How could a nanobody hold on to a patch made of a helix, neighbouring strands and loops, where greasy side chains lay among charged ones? Nonpolar surface rewards a close fit, while polar groups need partners when water is displaced. This was the problem posed by the nitrogen fixation protein NifX from Kyrpidia spormannii. Nothing described here was made or assayed; structures and binding outcomes alike were computed.

Target sequence: MKVAFATEDGVTVNCHFGHAQSFDIYEIGTEGSRFLERRMIEDGEEEVQRIDGRIEAIRDCAILYVNAIGAAAAARVTRARIHPVKVREGEPLVSILADMHRVLTHNPPPWLRKILMSEAGAANSSGP

Starting nanobody: QVQLQESGGGLVQAGGSLRLSCAASGTPVRPPISGWYRQAPGKEREFVAAINESGGAAYADSVKGRFTISRDNAKNTVYLQMNSLKPEDTAVYYCAVLAPGENTYFYAVYWGQGTQVTVSS

Computed backbone of the complex, before any changes:
């Protein structure tokens, strides 16, 4: 599955979702993680355009790591089937990725189990 | 297997300087993220500094302006220049890298064994 980090330095989560100028995208699984790319954001002038642009940039991601996110933006991110996770300012990506690998292999929390089941269920979501 | 070799720790007086090194081997590519953590006795391991492939770096507030992280891509080595050292900087310093192991598609976080830095007053 893909995860997005709101980061301007590429090493810590340090951005408010609405102000992030880029997202670093990782693919994660039980065997580890892989950096895929940095996606740059083109800012709109209006708040709605800024939020929509950011959601579109990460629409293929299951998880979003941010320092901060407003309630309206979080609701829209969640409607796009992206799980926002707030972390403290400066939380290192290395720490998050190490924890995620361990959690995926042992005891995923309920919200992560739901994401993993949703990915498995996508193959048979159109069934009766 | 990825192996990290740390060096440059030791005893120094307050106000002094040390340079830590972390050489990575056993990986076919340069680590996209490399960094330093530290752990003082009785405390949890804490973030110190990290650097990405493009040279983008971040620092803990407690070390900003005093510590500089850098990298030498040819040697696959990351450095931590520690200036204006304080007794509060006394800790075991750990190198951490995000790197591929045996599987070039998946990356894991690897940790060094740690190097002791002791700053006397």
């Amino acid at each position: 599955m893909k995860v997005a980090f709101a980061t301007e330095d590429g090493v810590t989560v340090n951005c408010h979702f609405g102000h992030a100028q880029s997202f670093d995208i990782y693919e994660i699984g039980t065997e580890g993680s892989r950096f895929l790319e940095r996606r740059m954001i083109e800012d709109g002038e209006e708040e709605v355009q800024r939020i929509d642009g950011r959601i579109e940039a990460i629409r293929d991601c299951a998880i979003l790591y941010v320092n901060a996110i407003g309630a309206a933006a979080a609701a829209r991110v969640t409607r796009a089937r992206i799980h926002p996770v707030k972390v403290r300012e400066g939380e290192p990506l290395v720490s998050i990725l190490a924890d995620m690998h361990r959690v995926l292999t042992h005891n995923p929390p309920p919200w992560l189990r739901k994401i993993l089941m949703s990915e498995a269920g996508a193959a048979n979501s159109s069934g009766p | 297997q990825v192996q990290l070799q740390e060096s440059g720790g030791g005893l120094v007086q307050a106000g002094g300087s040390l340079r830590l090194s972390c050489a990575a081997s056993g990986t076919p590519v340069r680590p996209p993220i490399s960094g330093w953590y530290r752990q003082a006795p009785g405390k949890e391991r804490e973030f110190v500094a990290a650097i990405n492939e493009s040279g983008g770096a971040a620092y803990a507030d407690s070390v900003k302006g005093r510590f500089t992280i850098s990298r030498d891509n040819a040697k696959n080595t990351v450095y931590l220049q520690m200036n204006s050292l304080k007794p509060e900087d006394t800790a075991v310093y750990y190198c951490a890298v995000l790197a591929p192991g045996e599987n070039t598609y998946f990356y894991a976080v690897y940790w060094g064994q740690g190097t002791q830095v002791t700053v006397s007053s």

Residues were numbered sequentially along each chain, not by an antibody scheme. Each design introduced swaps into the template, meaning the best nanobody so far, initially the starting one.

Tyr105→Asn with Phe106→Val: a worse binder, by prediction. In the template's CDR3, Tyr105 had rested against target Arg34, and Phe106 against target Glu31 and Gly32. The design could not be placed reliably, so the cost of removing either ring remained unclear.

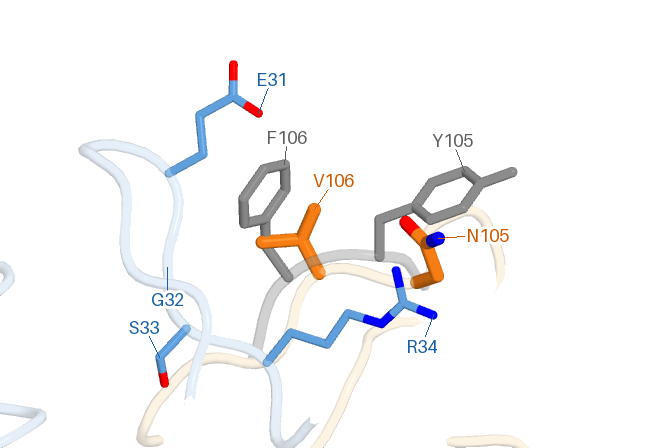
Tyr105→Asn and Phe106→Val near target Glu31, Gly32 and Arg34, with old side chains gray, new ones orange and target residues blue. Dashes in these pictures mark polar contacts in a single prediction; the discussion ignores those that don't recur across predictions.

When Leu98→Val and Val109→Pro were introduced into CDR3, predicted binding was weakened. Leu98 had met target Tyr26 and Leu97, and Val109 the target helix at Val94 and Ala98. No dependable pose emerged. Valine's shorter reach or proline's constrained backbone may have disturbed this nonpolar fit.

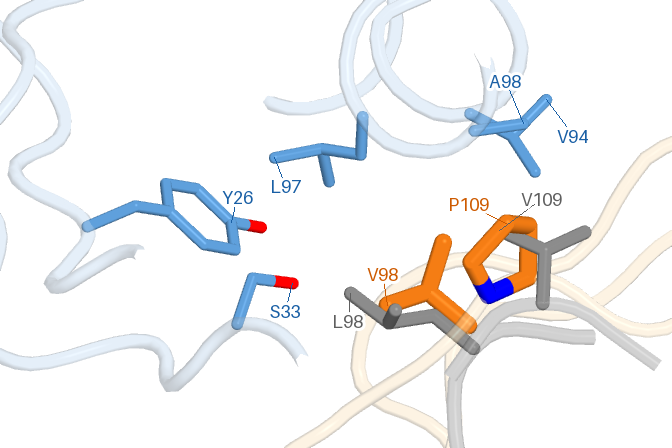
Leu98→Val and Val109→Pro near target Tyr26, Val94, Leu97 and Ala98.

When it came to Ala50→Ile and Tyr107→Lys, modelled binding got worse. Ala50, in CDR2, had sat against target Val11, while CDR3's Tyr107 had hydrogen-bonded through its backbone to target Ser33. The new arrangement was uncertain, leaving both added bulk and added charge as suspects.

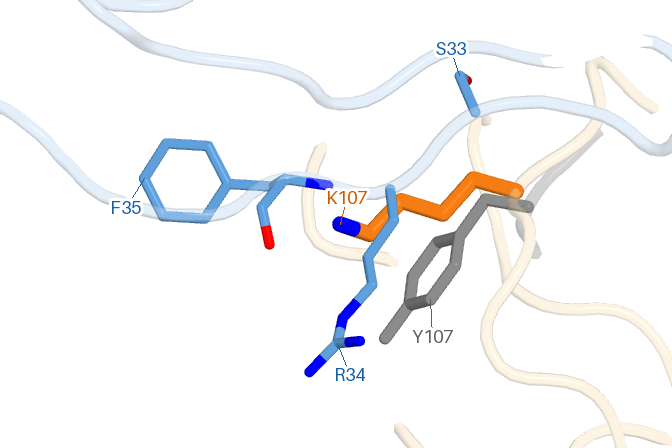
Tyr107→Lys, laid onto the template's pose, near target Ser33, Arg34 and Phe35.

Pro32→Val with Tyr105→Pro: a far better predicted binder. In CDR1, Pro32 had made no lasting contact, and valine just grazed target Tyr26 and Phe35. Pro105 only brushed target Ser33 and Arg34, giving up the tyrosine's firmer contact, but the binder's Tyr107 now settled against target Tyr26, Ser33 and Phe35. Moving a proline from one loop to another may have improved their shapes, though neither swap could be credited alone. This design became the template.

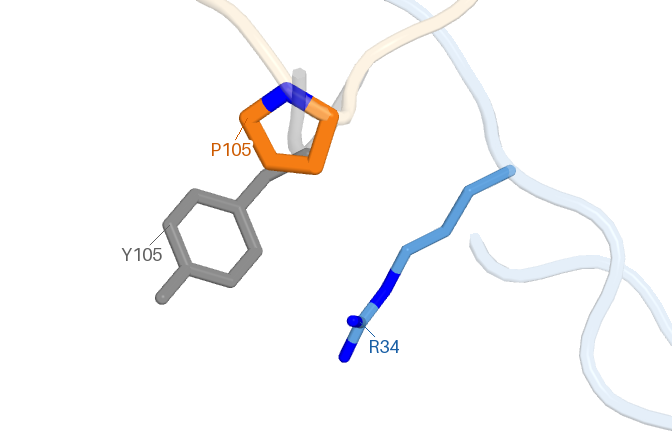
Tyr105→Pro beside target Arg34.

When Phe106→Tyr and Tyr107→Ile were introduced, predicted binding was greatly weakened, and no reliable pose remained. Phe106 had lain against target Glu31 and Gly32. Tyr107 had spanned target Tyr26 and Ser33 to Phe35, hydrogen-bonding to the backbones of Ser33 and Phe35. Either the added hydroxyl or isoleucine's branching close to the backbone might have fitted poorly.

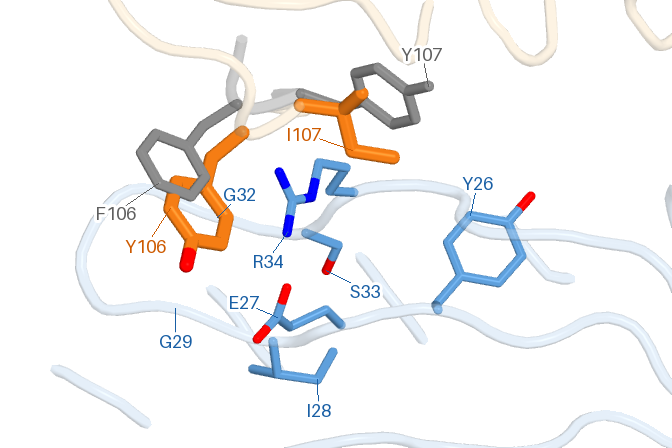
Phe106→Tyr and Tyr107→Ile near target Tyr26, Gly32, Ser33 and Arg34.

As for Phe106→Trp and Tyr107→Ala, modelled binding got better. Tryptophan kept the contacts with target Glu31 and Gly32 and spread across Glu27, Ile28, Ser33 and Arg34. Alanine surrendered the tyrosine's side-chain contacts but preserved the backbone bond to target Ser33. Elsewhere, binder Ala58 reached target Asp9, Asn52 lost its hydrogen bond to that residue, and Leu98 loosened from target Tyr26 and Leu97. The broader ring plausibly outweighed the losses. Both swaps joined the template.

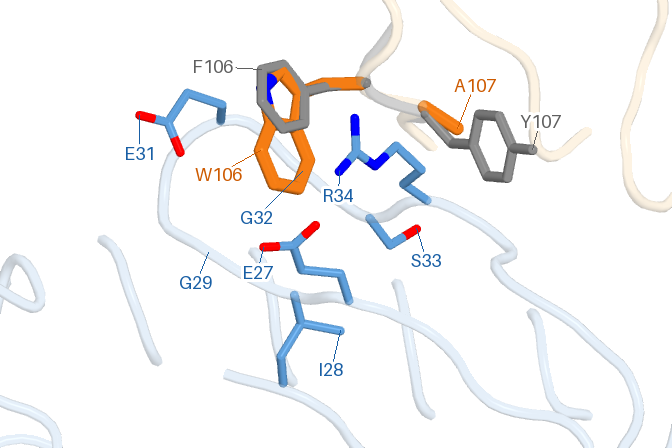
Phe106→Trp and Tyr107→Ala near target Glu27, Ile28, Glu31, Ser33 and Arg34.

Ile33→Val with Ala58→Ile: a far worse binder in the prediction. CDR1's Ile33 had nestled among target Val11, Leu93 and Val94, and CDR2's Ala58 against target Asp9. With the pose unresolved, either a gap in the greasy cluster or crowding beside the aspartate was conceivable.

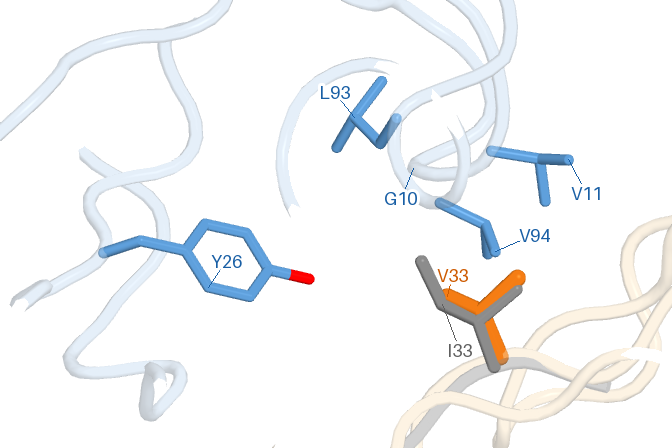
Ile33→Val near target Val11, Leu93 and Val94.

When Leu98→Phe and Pro105→Asp were introduced, computed binding was weakened. Phenylalanine pressed more firmly than leucine on target Tyr26, Ser33 and Leu97. Aspartate, like proline, only skimmed target Ser33 and Arg34, forming no salt bridge, and binder Ala58 left target Asp9. Perhaps losing proline's rigidity cost more than the ring supplied.

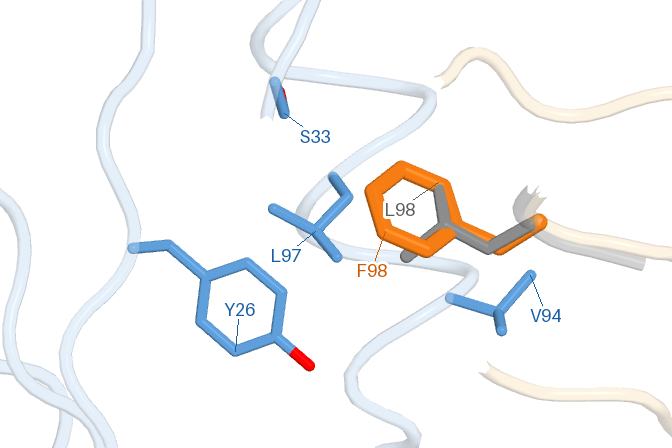
Leu98→Phe near target Tyr26, Ser33, Val94 and Leu97.

With Val32→Ser and Ile33→Gln, predicted binding got worse. Serine lost valine's contact with target Tyr26. Glutamine still met target Val11 and Val94 and hydrogen-bonded to Tyr26 and the Gly10 backbone, but no longer touched Leu93. New hydrogen bonds, which must compete with water, apparently did not repay the lost nonpolar contact.

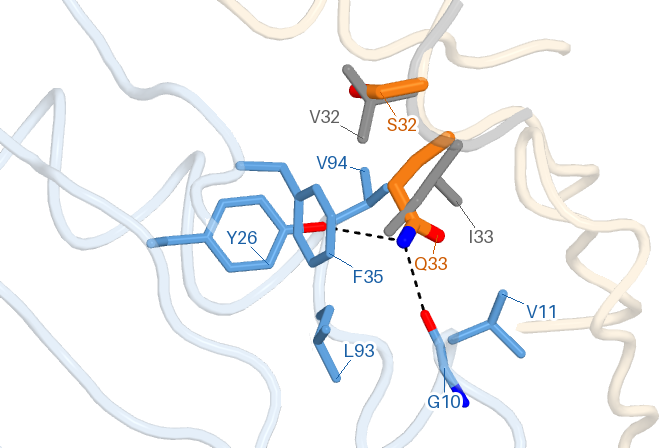
Val32→Ser and Ile33→Gln near target Gly10, Val11, Tyr26 and Leu93.

Ala108→Pro with Val109→Ile: a worse binder, as modelled. Position 108, in CDR3, traded a glancing contact with target His101 for equally faint ones with Glu31 and Gly32. Isoleucine added target Leu97 to Val94 and Ala98. Framework Tyr37 gained a bond to the backbone of target Ser95, while Ala58 left target Asp9. These contacts did not readily explain the decline.

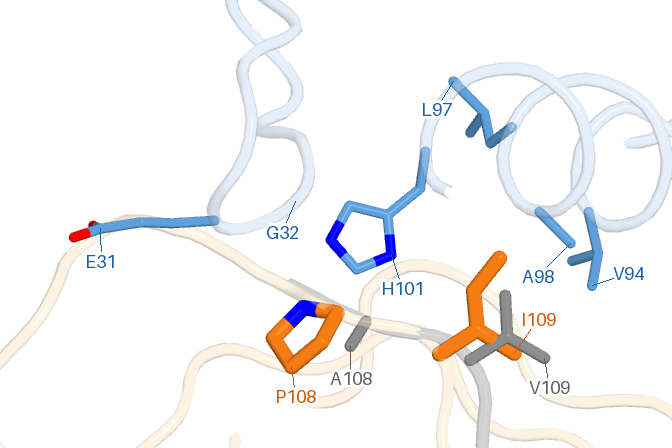
Ala108→Pro and Val109→Ile near target Gly32, Val94, Leu97 and His101.

When Gly56→Arg and Ala57→Val were introduced into CDR2, predicted binding was left essentially unchanged, so the template stayed. Both positions had merely grazed target Asp9 and Val11, as valine still did. Arginine leaned on target Asp9 and formed a salt bridge with Asp24, but also met the positive Arg38, and Tyr37 lost its bond to target Ser95. Gains and penalties may have cancelled.

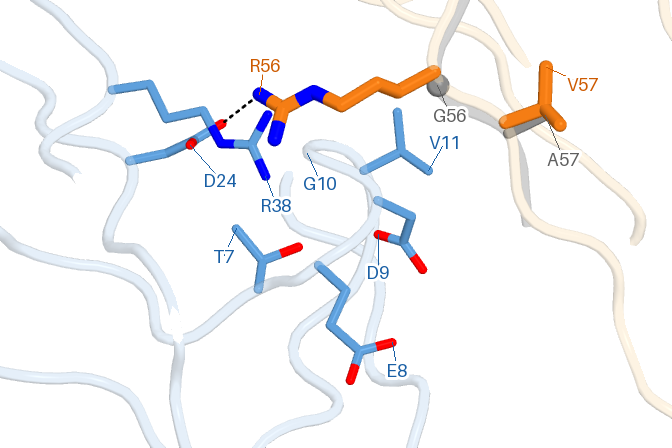
Gly56→Arg and Ala57→Val near target Asp9, Asp24 and Arg38.

When it came to Ile33→Asn and Ala58→Arg, computed binding got much worse, with no trustworthy placement. Asparagine was probably a poor substitute among target Val11, Leu93 and Val94. Arginine might have complemented target Asp9 in charge, but was far bulkier than the alanine that had touched it.

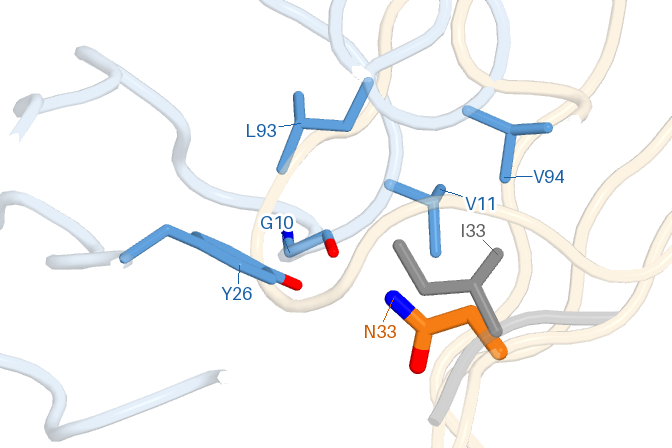
Ile33→Asn, laid onto the template's pose, near target Val11, Leu93 and Val94.

Ile51→Phe with Leu98→Gln: no real change in predicted binding, and neither swap was kept. CDR2 position 51 still only brushed target Val11. Glutamine replaced leucine's loose contacts with a hydrogen bond to target Ser33 and a firmer touch on Leu97. Binder Tyr37 shifted from target Ser95 to Val94, and Glu44 paired with target Arg88, though near the like-charged Glu91. Phe47 and Asn52 left target Pro92 and Val11 respectively, suggesting an even exchange.

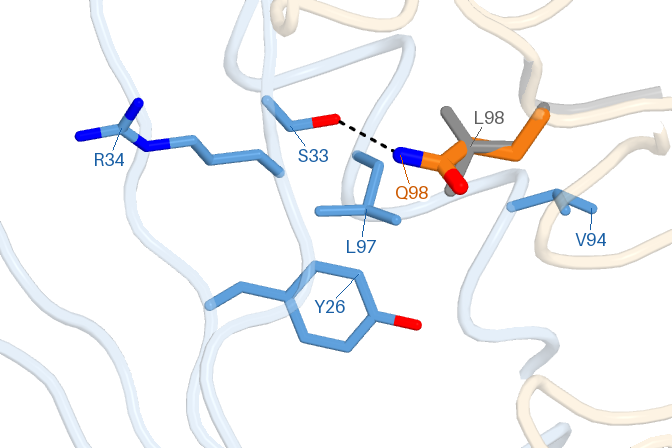
Leu98→Gln near target Tyr26, Ser33 and Leu97.

When Ala50→Val and Gly56→Ala were introduced, modelled binding was sharply weakened. Position 50 still met target Val11, and position 56 still skimmed Asp9 and Val11. However, binder Ile33, Phe47 and Ala58 lost target Leu93, Thr12 and Asp9 respectively. Since a design with arginine at 56 had been tolerated, valine wedging the surfaces apart seemed the likelier cause.

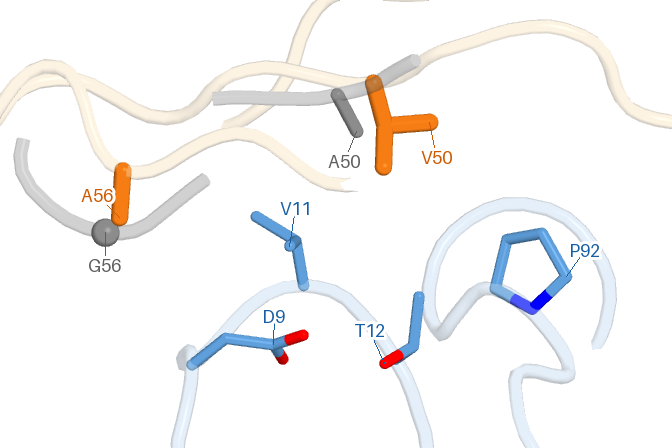
Ala50→Val and Gly56→Ala near target Asp9, Val11 and Thr12.

As for Val32→Tyr and Trp106→Asn, predicted binding got far worse. Position 32 moved from target Tyr26 to Phe35, while asparagine only grazed target Glu31, Gly32 and Ser33, a remnant of the tryptophan's footprint. Binder Asn52 regained its bond to target Asp9, and Leu98 its contact with target Tyr26, but these apparently could not replace the broad ring.

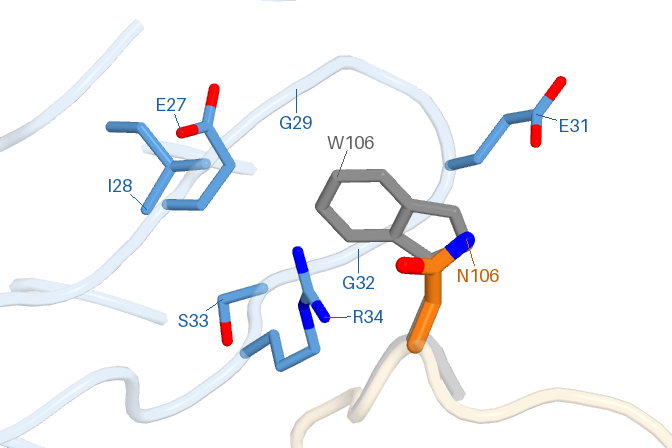
Trp106→Asn near target Glu27, Ile28, Glu31, Ser33 and Arg34.

Ile51→Val with Leu98→Ile: a worse computed binder. Position 51 remained at the fringe of target Val11. Where leucine had lightly touched target Tyr26, Ser33, Val94 and Leu97, isoleucine settled on Val94, as did binder Tyr37. The contacts offered no clear reason for the loss.

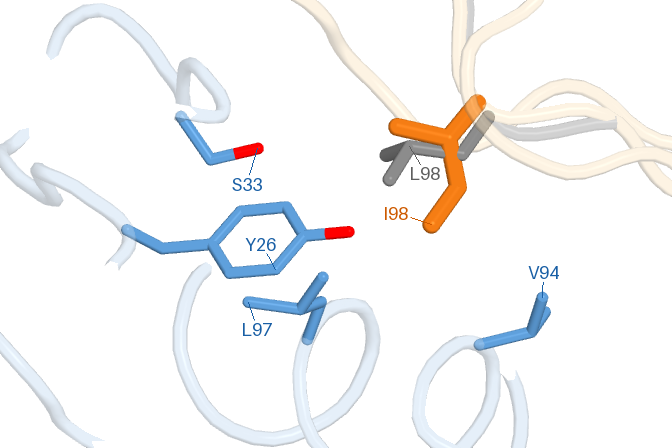
Leu98→Ile near target Tyr26, Val94 and Leu97.

When Ala50→Lys and Ala58→Arg were introduced, predicted binding was greatly weakened, and the model found no convincing pose. The alanines had fitted against target Val11 and Asp9, where there was probably too little room for long, charged side chains.

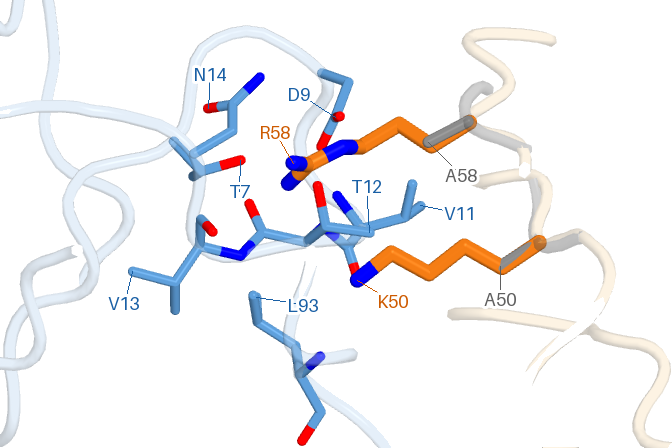
Ala50→Lys and Ala58→Arg, laid onto the template's pose, near target Asp9, Val11 and Thr12.

With Ile33→Val and Trp106→Asn, modelled binding got far worse, and the placement became uncertain. The swaps trimmed both the side chain facing target Val11, Leu93 and Val94 and the ring covering target Glu27, Ile28 and Glu31 to Arg34, perhaps loosening two anchors at once.

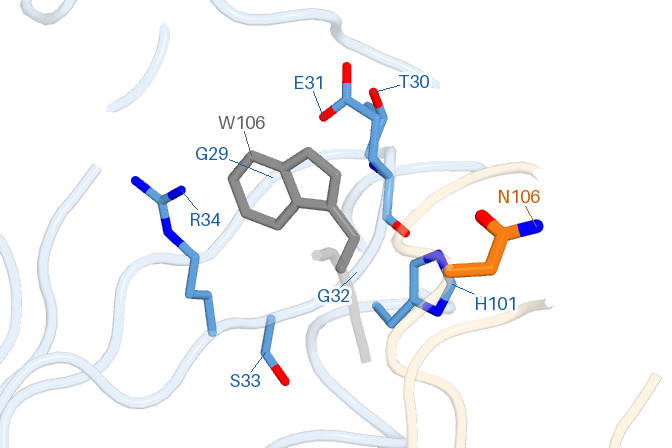
Trp106→Asn, laid onto the template's pose, near target Glu31, Gly32, Ser33 and Arg34.

The best design therefore carried Pro32→Val, Tyr105→Pro, Phe106→Trp and Tyr107→Ala. It was predicted to bind far better than the starting nanobody, with a confidently modelled interface.

Final nanobody: QVQLQESGGGLVQAGGSLRLSCAASGTPVRPVISGWYRQAPGKEREFVAAINESGGAAYADSVKGRFTISRDNAKNTVYLQMNSLKPEDTAVYYCAVLAPGENTPWAAVYWGQGTQVTVSS

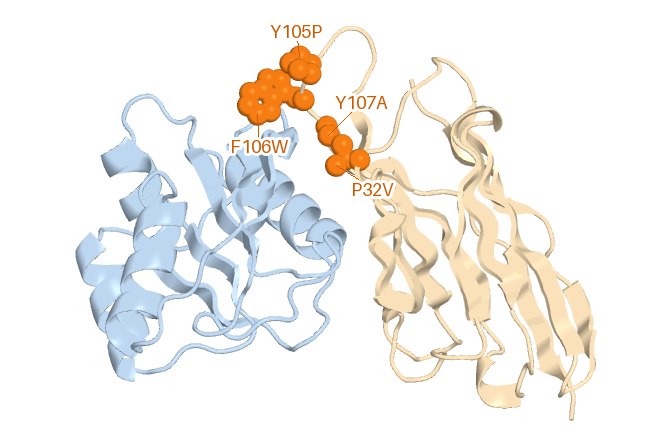
The final complex, with the target pale blue, the binder pale orange and side chains that differ from the start as orange spheres.

Because swaps came in pairs, lessons about single positions remained inferences. The predictions favored a broad tryptophan at binder position 106, across the target's strands and intervening loop, beside a small Ala107 whose backbone bonded to target Ser33. Pro105 was favored too, perhaps for loop shape. Nonpolar side chains carried much of the rest: Val32 on target Tyr26, Ile33 among target Val11, Leu93 and Val94, and Val109 on target Val94 and Ala98. Framework Tyr37 and Phe47 covered target Pro92, with Tyr37 also bonding to Ser95, while binder Asn52 rested on target Val11.

The predictions also favored small alanines at binder positions 50 and 58, facing target Val11 and Asp9. They argued against enlarging those residues, shrinking Trp106, or making position 33 shorter or polar, and suggested that an extra hydrogen bond or salt bridge was no substitute for a close fit.